Mutating a minibinder against a Brevibacillus BC1872 family protein

The starting design is a 94-residue minibinder that lays two helices against a mostly helical patch of its target, a BC1872 family protein from Brevibacillus (possibly a single domain of it). All structures and binding outcomes here are computer predictions, not measurements.

Target: MTMTEQQIVVTLATKVMGWSKEQIDFLYPAWNPLQNIADAWMIVEKFKTLRETNYLAYLVFYEHIPSSIYAITPRTICDAALEALELVA

Starting design: MKQEVELDGVTIKIEAEDPKDAKSVKVEIEKTKPKPSKEAELLADQAEKLVKELRENPEEAKKIVSKIIRLANILAKAFGGKVVEENVPEELLN

Predicted starting complex, target first:
Amino acid sequence: MTMTEQQIVVTLATKVMGWSKEQIDFLYPAWNPLQNIADAWMIVEKFKTLRETNYLAYLVFYEHIPSSIYAITPRTICDAALEALELVA
Amino acid sequence: MKQEVELDGVTIKIEAEDPKDAKSVKVEIEKTKPKPSKEAELLADQAEKLVKELRENPEEAKKIVSKIIRLANILAKAFGGKVVEENVPEELLN
Repeated sequence: MTMTEQQIVVTLATKVMGWSKEQIDFLYPAWNPLQNIADAWMIVEKFKTLRETNYLAYLVFYEHIPSSIYAITPRTICDAALEALELVA
Repeated sequence: MKQEVELDGVTIKIEAEDPKDAKSVKVEIEKTKPKPSKEAELLADQAEKLVKELRENPEEAKKIVSKIIRLANILAKAFGGKVVEENVPEELLN
């Protein structure tokens, strides 16, 4: 099943960032971790906090992040987050 | 198909004649040491949740089997576990 860009952003906003649908309606498309590295990095920071509350999700996310900083992109960050949600959630 | 993963005090075995058919799927999760590593315990706990999900949602068997396989592979790779696979379809590895 292929998700649209909007579906991906909404999923990450709700399941990772914990935002309400009202907040997402206000923020999207201005907040878009698929297109903006600063927005994607908010997801990285959120998974860092999960190290203490959901260590398994943190591990799956970290394992999917490229080890080379030159390969880290908004898309690869979002893909890693989606994989963590799929396998753990 | 068959996958066996051993990770520091936990062994997970999954076998299926047809991964789409929940009745053909057998999952065994065994703690082989009294104090497995933290990572091995987490793998076992999540795999047990996925097995419960399989029993409650047999129509999703292929997807759930894929989740167990991928999760076990990820943790084994990350923490030096051992993986043996026989006839695992590539589609279950993604």

On binder helix 1, K38 and L42 rest against target Y55, while Q46 contacts target L56 and V88 and hydrogen bonds to the backbone of L87 and V88. On helix 2, I74, L75, A78 and F79 cover target L56, L59, V60, E63 and H64. Binder K67 lies against target E86 and L87, and R70 forms salt bridges with E83 and E86.

Each trial mutates the incumbent, meaning the best design so far, and is compared with it. Mutations always refer to the binder.

1. E39T/Q46R/K67R is predicted to loosen the hold on the target. On helix 1, T39 only grazes target Y55, as the glutamate did, and R46 keeps the glutamine's contacts. On helix 2, R67 adds a salt bridge to target E86. These contacts do not explain the loss.

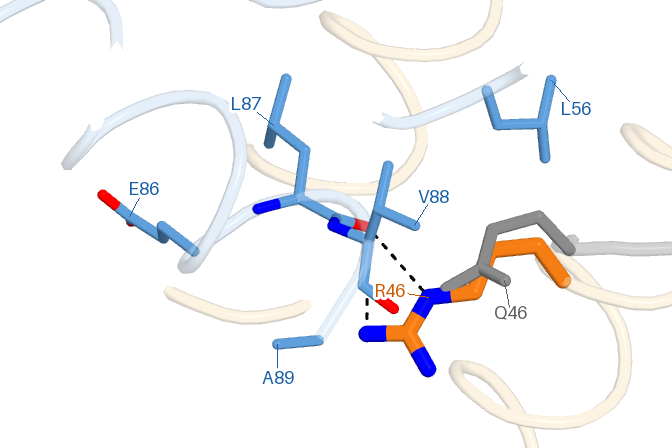
Q46R near target L56, L87, V88 and A89, with the old side chain gray, the new one orange and target residues blue. Dashes in these pictures mark polar contacts in a single prediction; some don't hold up in repeat predictions, and the text doesn't count them.

2. E4T/I14L/E28Y is expected to weaken binding. All three positions lie on binder strands and had no stable contact with the target. The variant cannot be placed reliably, so any effect is presumably indirect, perhaps through the binder's own fold.

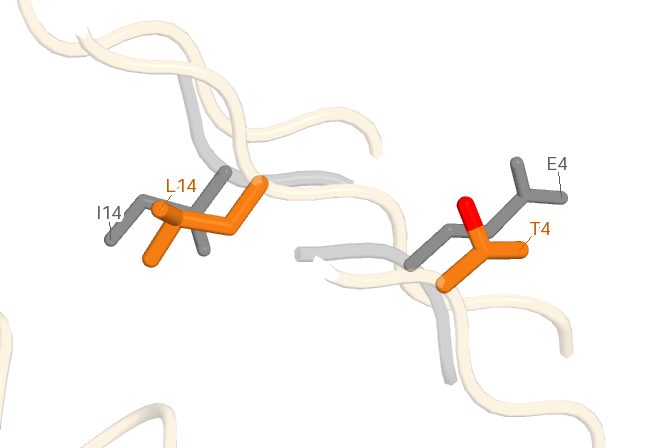
E4T and I14L, with no target residue close enough to be drawn.

3. With E39V/L42Y/L75F installed, the design is predicted to be a far inferior binder. Binder L42 sat against target Y55, and L75 against L56 and L59. Two aromatic rings may be too bulky there, though the modelled complex is too uncertain to show it.

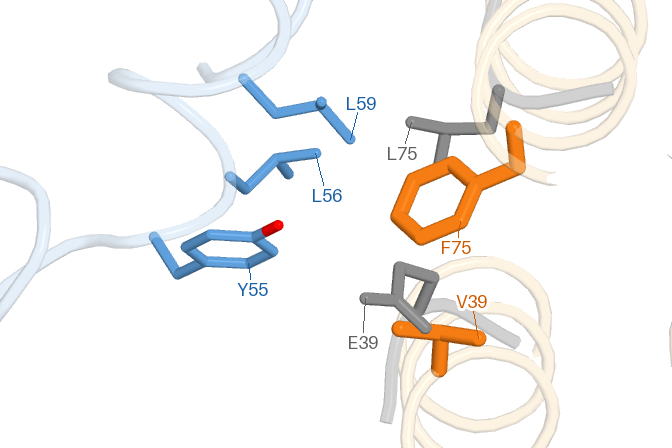
L75F and E39V beside target Y55, L56 and L59.

4. K38R/K67R/K77M leaves the modelled grip looser. Binder K38 contacted target Y55, K67 contacted E86 and L87, and K77 brushed E63. The methionine removes a positive charge near that glutamate, but without a dependable pose the cause stays open.

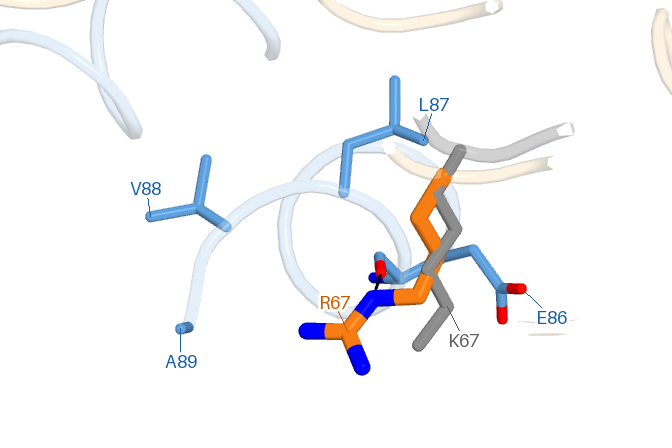
K67R beside target E86, L87, V88 and A89.

5. E28K/Q46S/E85K is expected to reduce binding. Both new lysines sit on strands, clear of the target. Serine at 46 only skims target L56 and loses the backbone hydrogen bonds to L87 and V88, probably because it is too short. Binder F79 picks up target Y55, but L42 loses it and L75 loses L59.

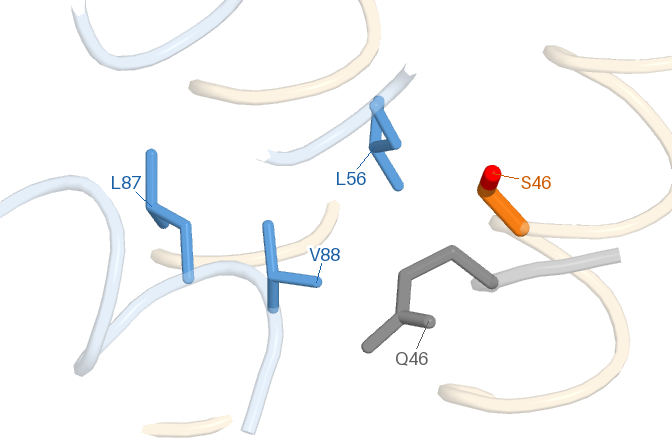
Q46S beside target L56, L87 and V88.

6. Q46Y/L75N/A78I makes for a much poorer binder in the prediction, and no trustworthy pose emerges. It replaces the amide that bonded to the target backbone, puts a polar group against target L56 and L59, and enlarges the alanine next to E63. Any of these could be responsible.

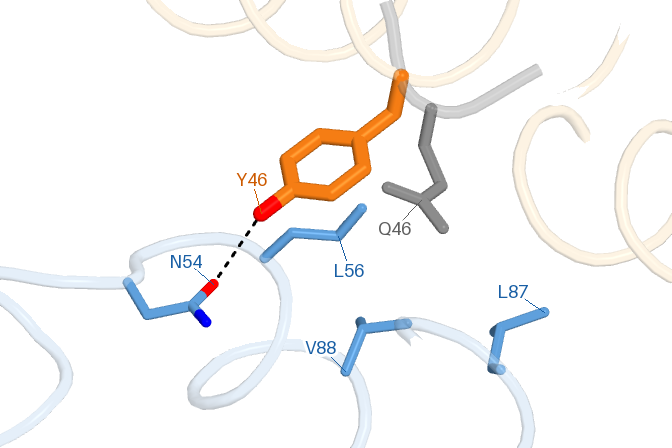
Q46Y beside target N54, L56, L87 and V88.

7. V25L/Q46N/K63N is predicted to tighten the hold, and becomes the incumbent. N46 keeps the contacts with target L56 and V88, adds A89, and now hydrogen bonds to the backbone of L87 and A89. Binder K49 and L50 also settle against A89, suggesting that the shorter amide lets the target's C-terminus nestle against helix 1. Strand residue 25 stays clear of the target, and binder position 63 gives up a faint contact with E86. The contacts point to N46, but it is not tested alone.

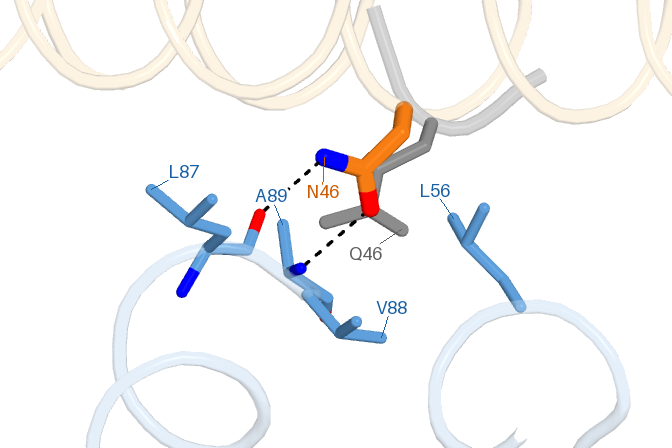
Q46N beside target L56, L87, V88 and A89.

8. Q3A/L75V/F79Q is expected to improve binding, and all three mutations carry forward. A3 is on a strand away from the interface. V75 only brushes target L56 and L59, while Q79 trades the phenylalanine's contact with L59 for a hydrogen bond to Y55. Binder E39, L42 and I74 gain contacts with target Y55, L56 and L59 respectively, as K38, L71 and A78 lose theirs with Y55, L56 and E63. Smaller side chains may let the helices reseat more comfortably.

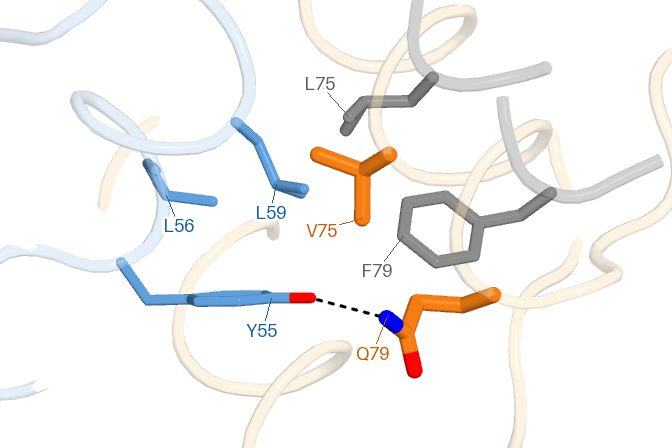
L75V and F79Q beside target Y55, L56 and L59.

9. With E30A/L50M/E53R installed, the design is predicted to be a superior binder and takes over as incumbent. Strand residue A30 makes no contact. On helix 1, M50 lies against target A89 as the leucine did, and R53 only grazes it. Binder K67 gains a salt bridge to target E86. Swapping an acid for a base may also suit the acidic end of the target, though that is an inference.

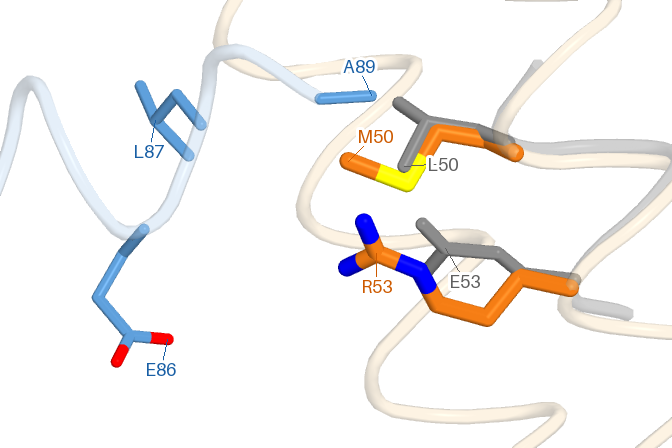
L50M and E53R near target E86, L87 and A89.

10. K49L/K67R/L71I leaves the predicted hold much looser. I71 makes fuller contact with target L56 and L87, but L49 no longer reaches A89, and R67 exchanges the E86 salt bridge for a hydrogen bond to the L87 backbone. Binder L42 loses target L56, and N46 loses both backbone hydrogen bonds. The added hydrophobic contact apparently cannot pay for these losses.

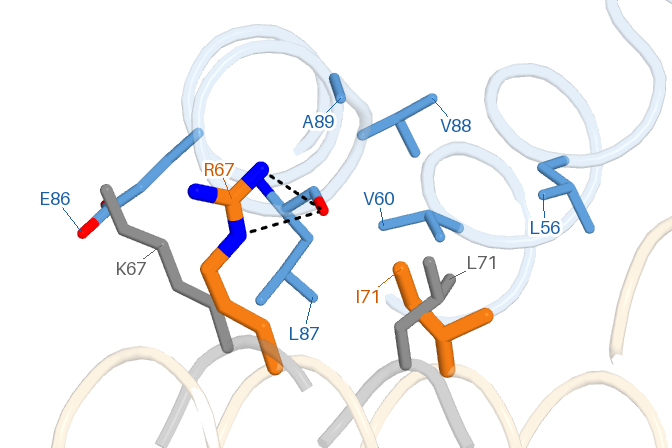
K67R and L71I among target L56, V60, E86, L87 and V88.

11. M50N/I74Y/K77N is expected to weaken binding sharply. Y74 leaves target L59, reaches H64 and L87, and hydrogen bonds to E83. N77 still touches target E63 but cannot form the lysine's salt bridge, and N50 loses A89. Despite some gains elsewhere, binder N46 again loses both backbone hydrogen bonds, along with target L56. The large ring may be shifting the whole binder.

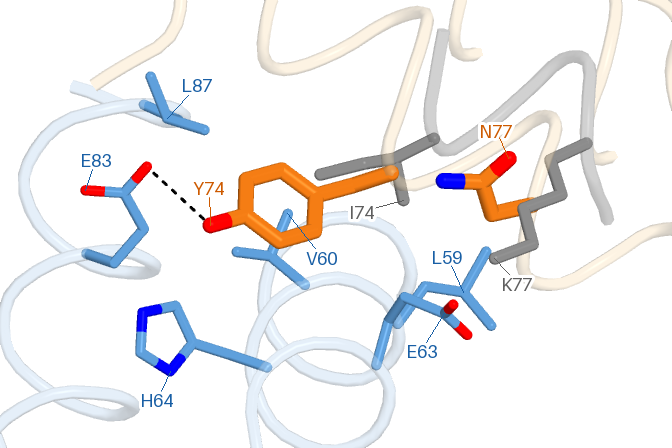
I74Y and K77N among target L59, V60, E63, H64, E83 and L87.

12. L43V/R70N/I74L gives a far weaker binder by prediction, with its placement uncertain. Binder L43 was only marginally in touch with target L56. Asparagine cannot reproduce the salt bridge from R70 to target E83, and leucine changes the shape presented to L59, V60 and E63. The charge loss is a plausible cause, but it is not isolated.

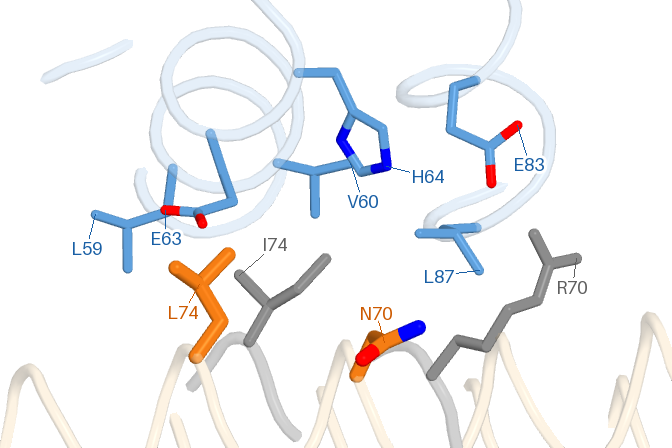
I74L and R70N among target L59, V60, E63, H64, E83 and L87.

13. K67R/V75Y/K77W is predicted to slacken the hold greatly, and no convincing complex is found. Both lysines had formed salt bridges, K67 with target E86 and K77 with E63. Tryptophan removes the second charge, and tyrosine may crowd target L56 and L59, as suspected for phenylalanine at 75.

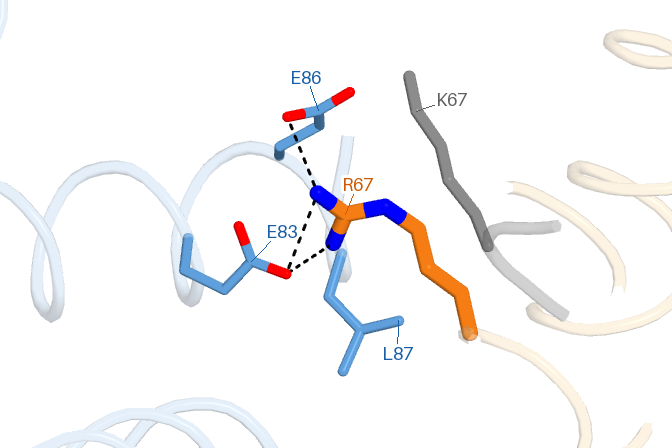
K67R beside target E83, E86 and L87.

14. N46Q/E48Y/R53E is expected to cut binding substantially. Y48 makes no target contact, and E53 loses the arginine's light touch on A89. The restored Q46 keeps its bond to the target L87 backbone but loses A89, as do binder K49 and M50. This roughly reverses trial 7 and supports a preference for the shorter amide, although the charge reversal at 53 may contribute.

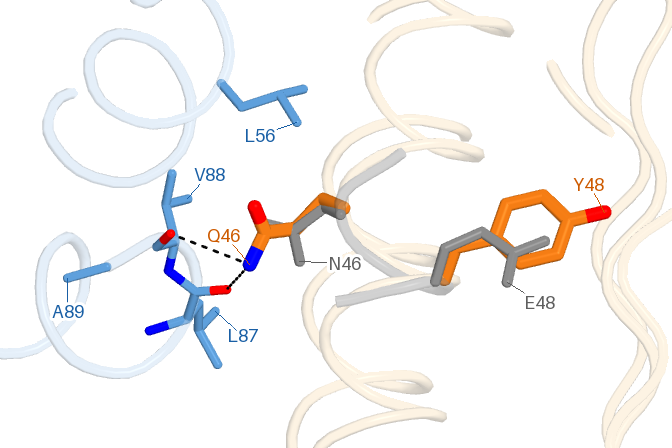
N46Q and E48Y near target L56, L87, V88 and A89.

15. With K49F/M50V/K67R installed, the design should be a far inferior binder, according to the model. F49 keeps contact with target A89, but the shorter V50 hardly reaches it. R67 hydrogen bonds to the target E86 backbone in place of the lysine's salt bridge. Helix 1 also loses a positive charge, so several causes are possible.

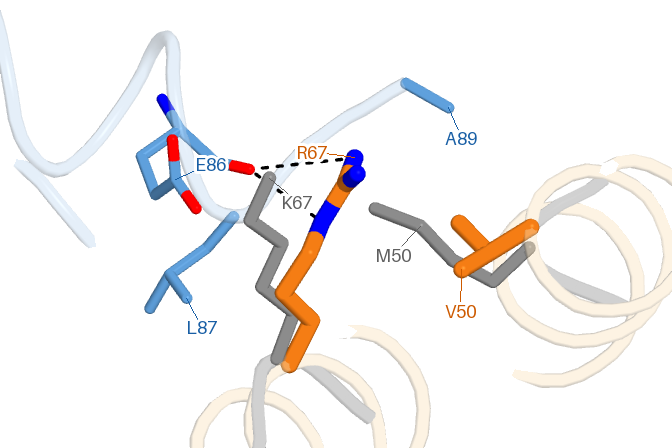
K67R and M50V beside target E86, L87 and A89.

16. K67Y/L71F/A78L leaves the computed grip far looser, with no reliable binding geometry. Tyrosine removes the charge paired with target E86. The other two mutations add bulk to helix 2, where L71 grazed target L56, V60 and L87 and A78 met L59. Crowding is a reasonable guess.

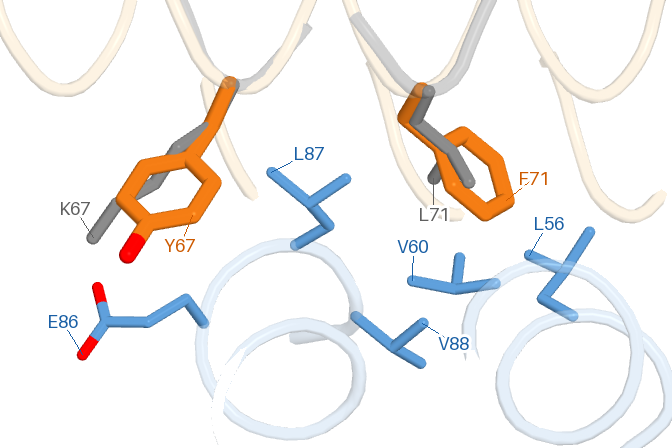
K67Y and L71F, with the variant laid onto the earlier design's pose, near target L56, V60, E86, L87 and V88.

17. E39I/I74K/K77H is expected to weaken binding. I39 keeps target Y55 and adds L59. K74 leaves L59, extends to E83 and L87, and hydrogen bonds to H64, while H77 replaces the E63 salt bridge with a hydrogen bond. Binder R70 gains a salt bridge to target E86, and Q79 reaches L59. The weaker pairing with E63, or a charge beside hydrophobic V60, may outweigh those gains.

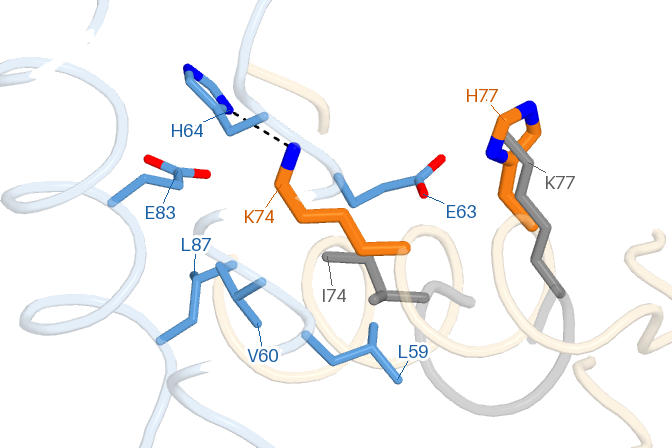
I74K and K77H among target L59, V60, E63, H64, E83 and L87.

18. K49F/M50Y/A78L yields a much inferior binder in the prediction. Both aromatics contact target A89, Y50 hydrogen bonds to the L87 backbone, and L78 adds E63 to its contact with L59. However, binder N46 loses its own bond to L87, K67 loses the E86 salt bridge, and I74 loses L59. The larger side chains seem to displace existing interactions.

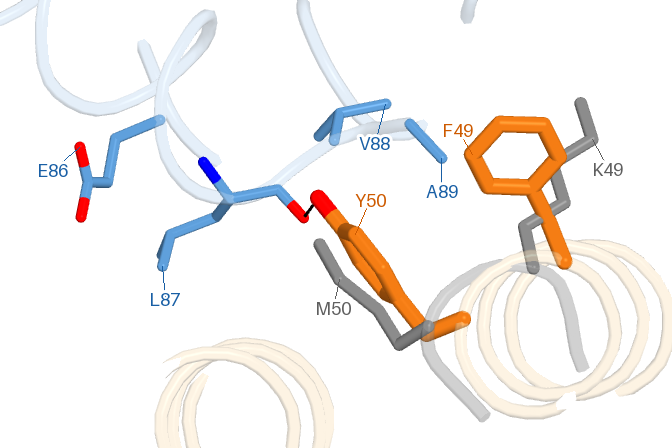
M50Y and K49F beside target E86, L87, V88 and A89.

The best design overall comes from trial 9 and carries Q3A/V25L/E30A/Q46N/L50M/E53R/K63N/L75V/F79Q. It is predicted to bind far better than the start, and its interface is modelled with confidence.

Final design: MKAEVELDGVTIKIEAEDPKDAKSLKVEIAKTKPKPSKEAELLADNAEKMVKRLRENPEEAKNIVSKIIRLANIVAKAQGGKVVEENVPEELLN

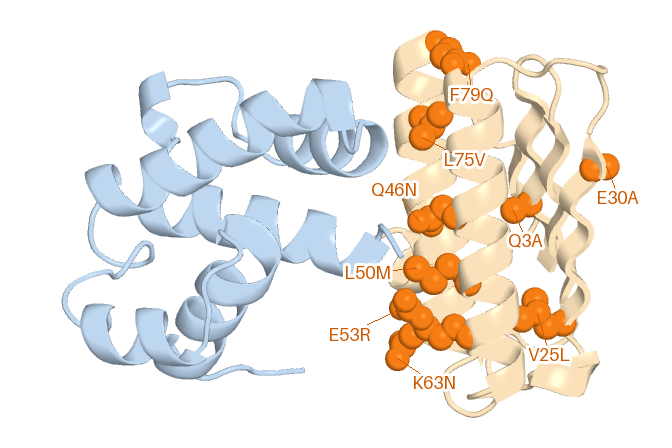
The whole final complex, with the target pale blue, the binder pale orange and side chains that differ from the start as orange spheres.

So what does this target want? Since the mutations came in groups, these preferences are inferences. On binder helix 1, the predictions favor a short amide, N46, bonding to the backbone of target L87 and A89, with long, flexible K49 and M50 against A89. Binder E39 and L42 cover target Y55, and L42 also meets L56.

On helix 2, they favor positive charges facing the target's glutamates: K67 to E86, R70 to E83 and K77 to E63. They also favor compact nonpolar side chains, with I74 over target L59, V60 and E63, and V75 and A78 near L59, followed by polar Q79.

The predictions argue against aromatics at binder positions 74 and 75, extra bulk at 78, and removing those positive charges. Every variant with K67R also scores a predicted loss, though always alongside other mutations. Above all, avoid buying new contacts at the cost of the N46 hydrogen bonds or the existing salt bridges.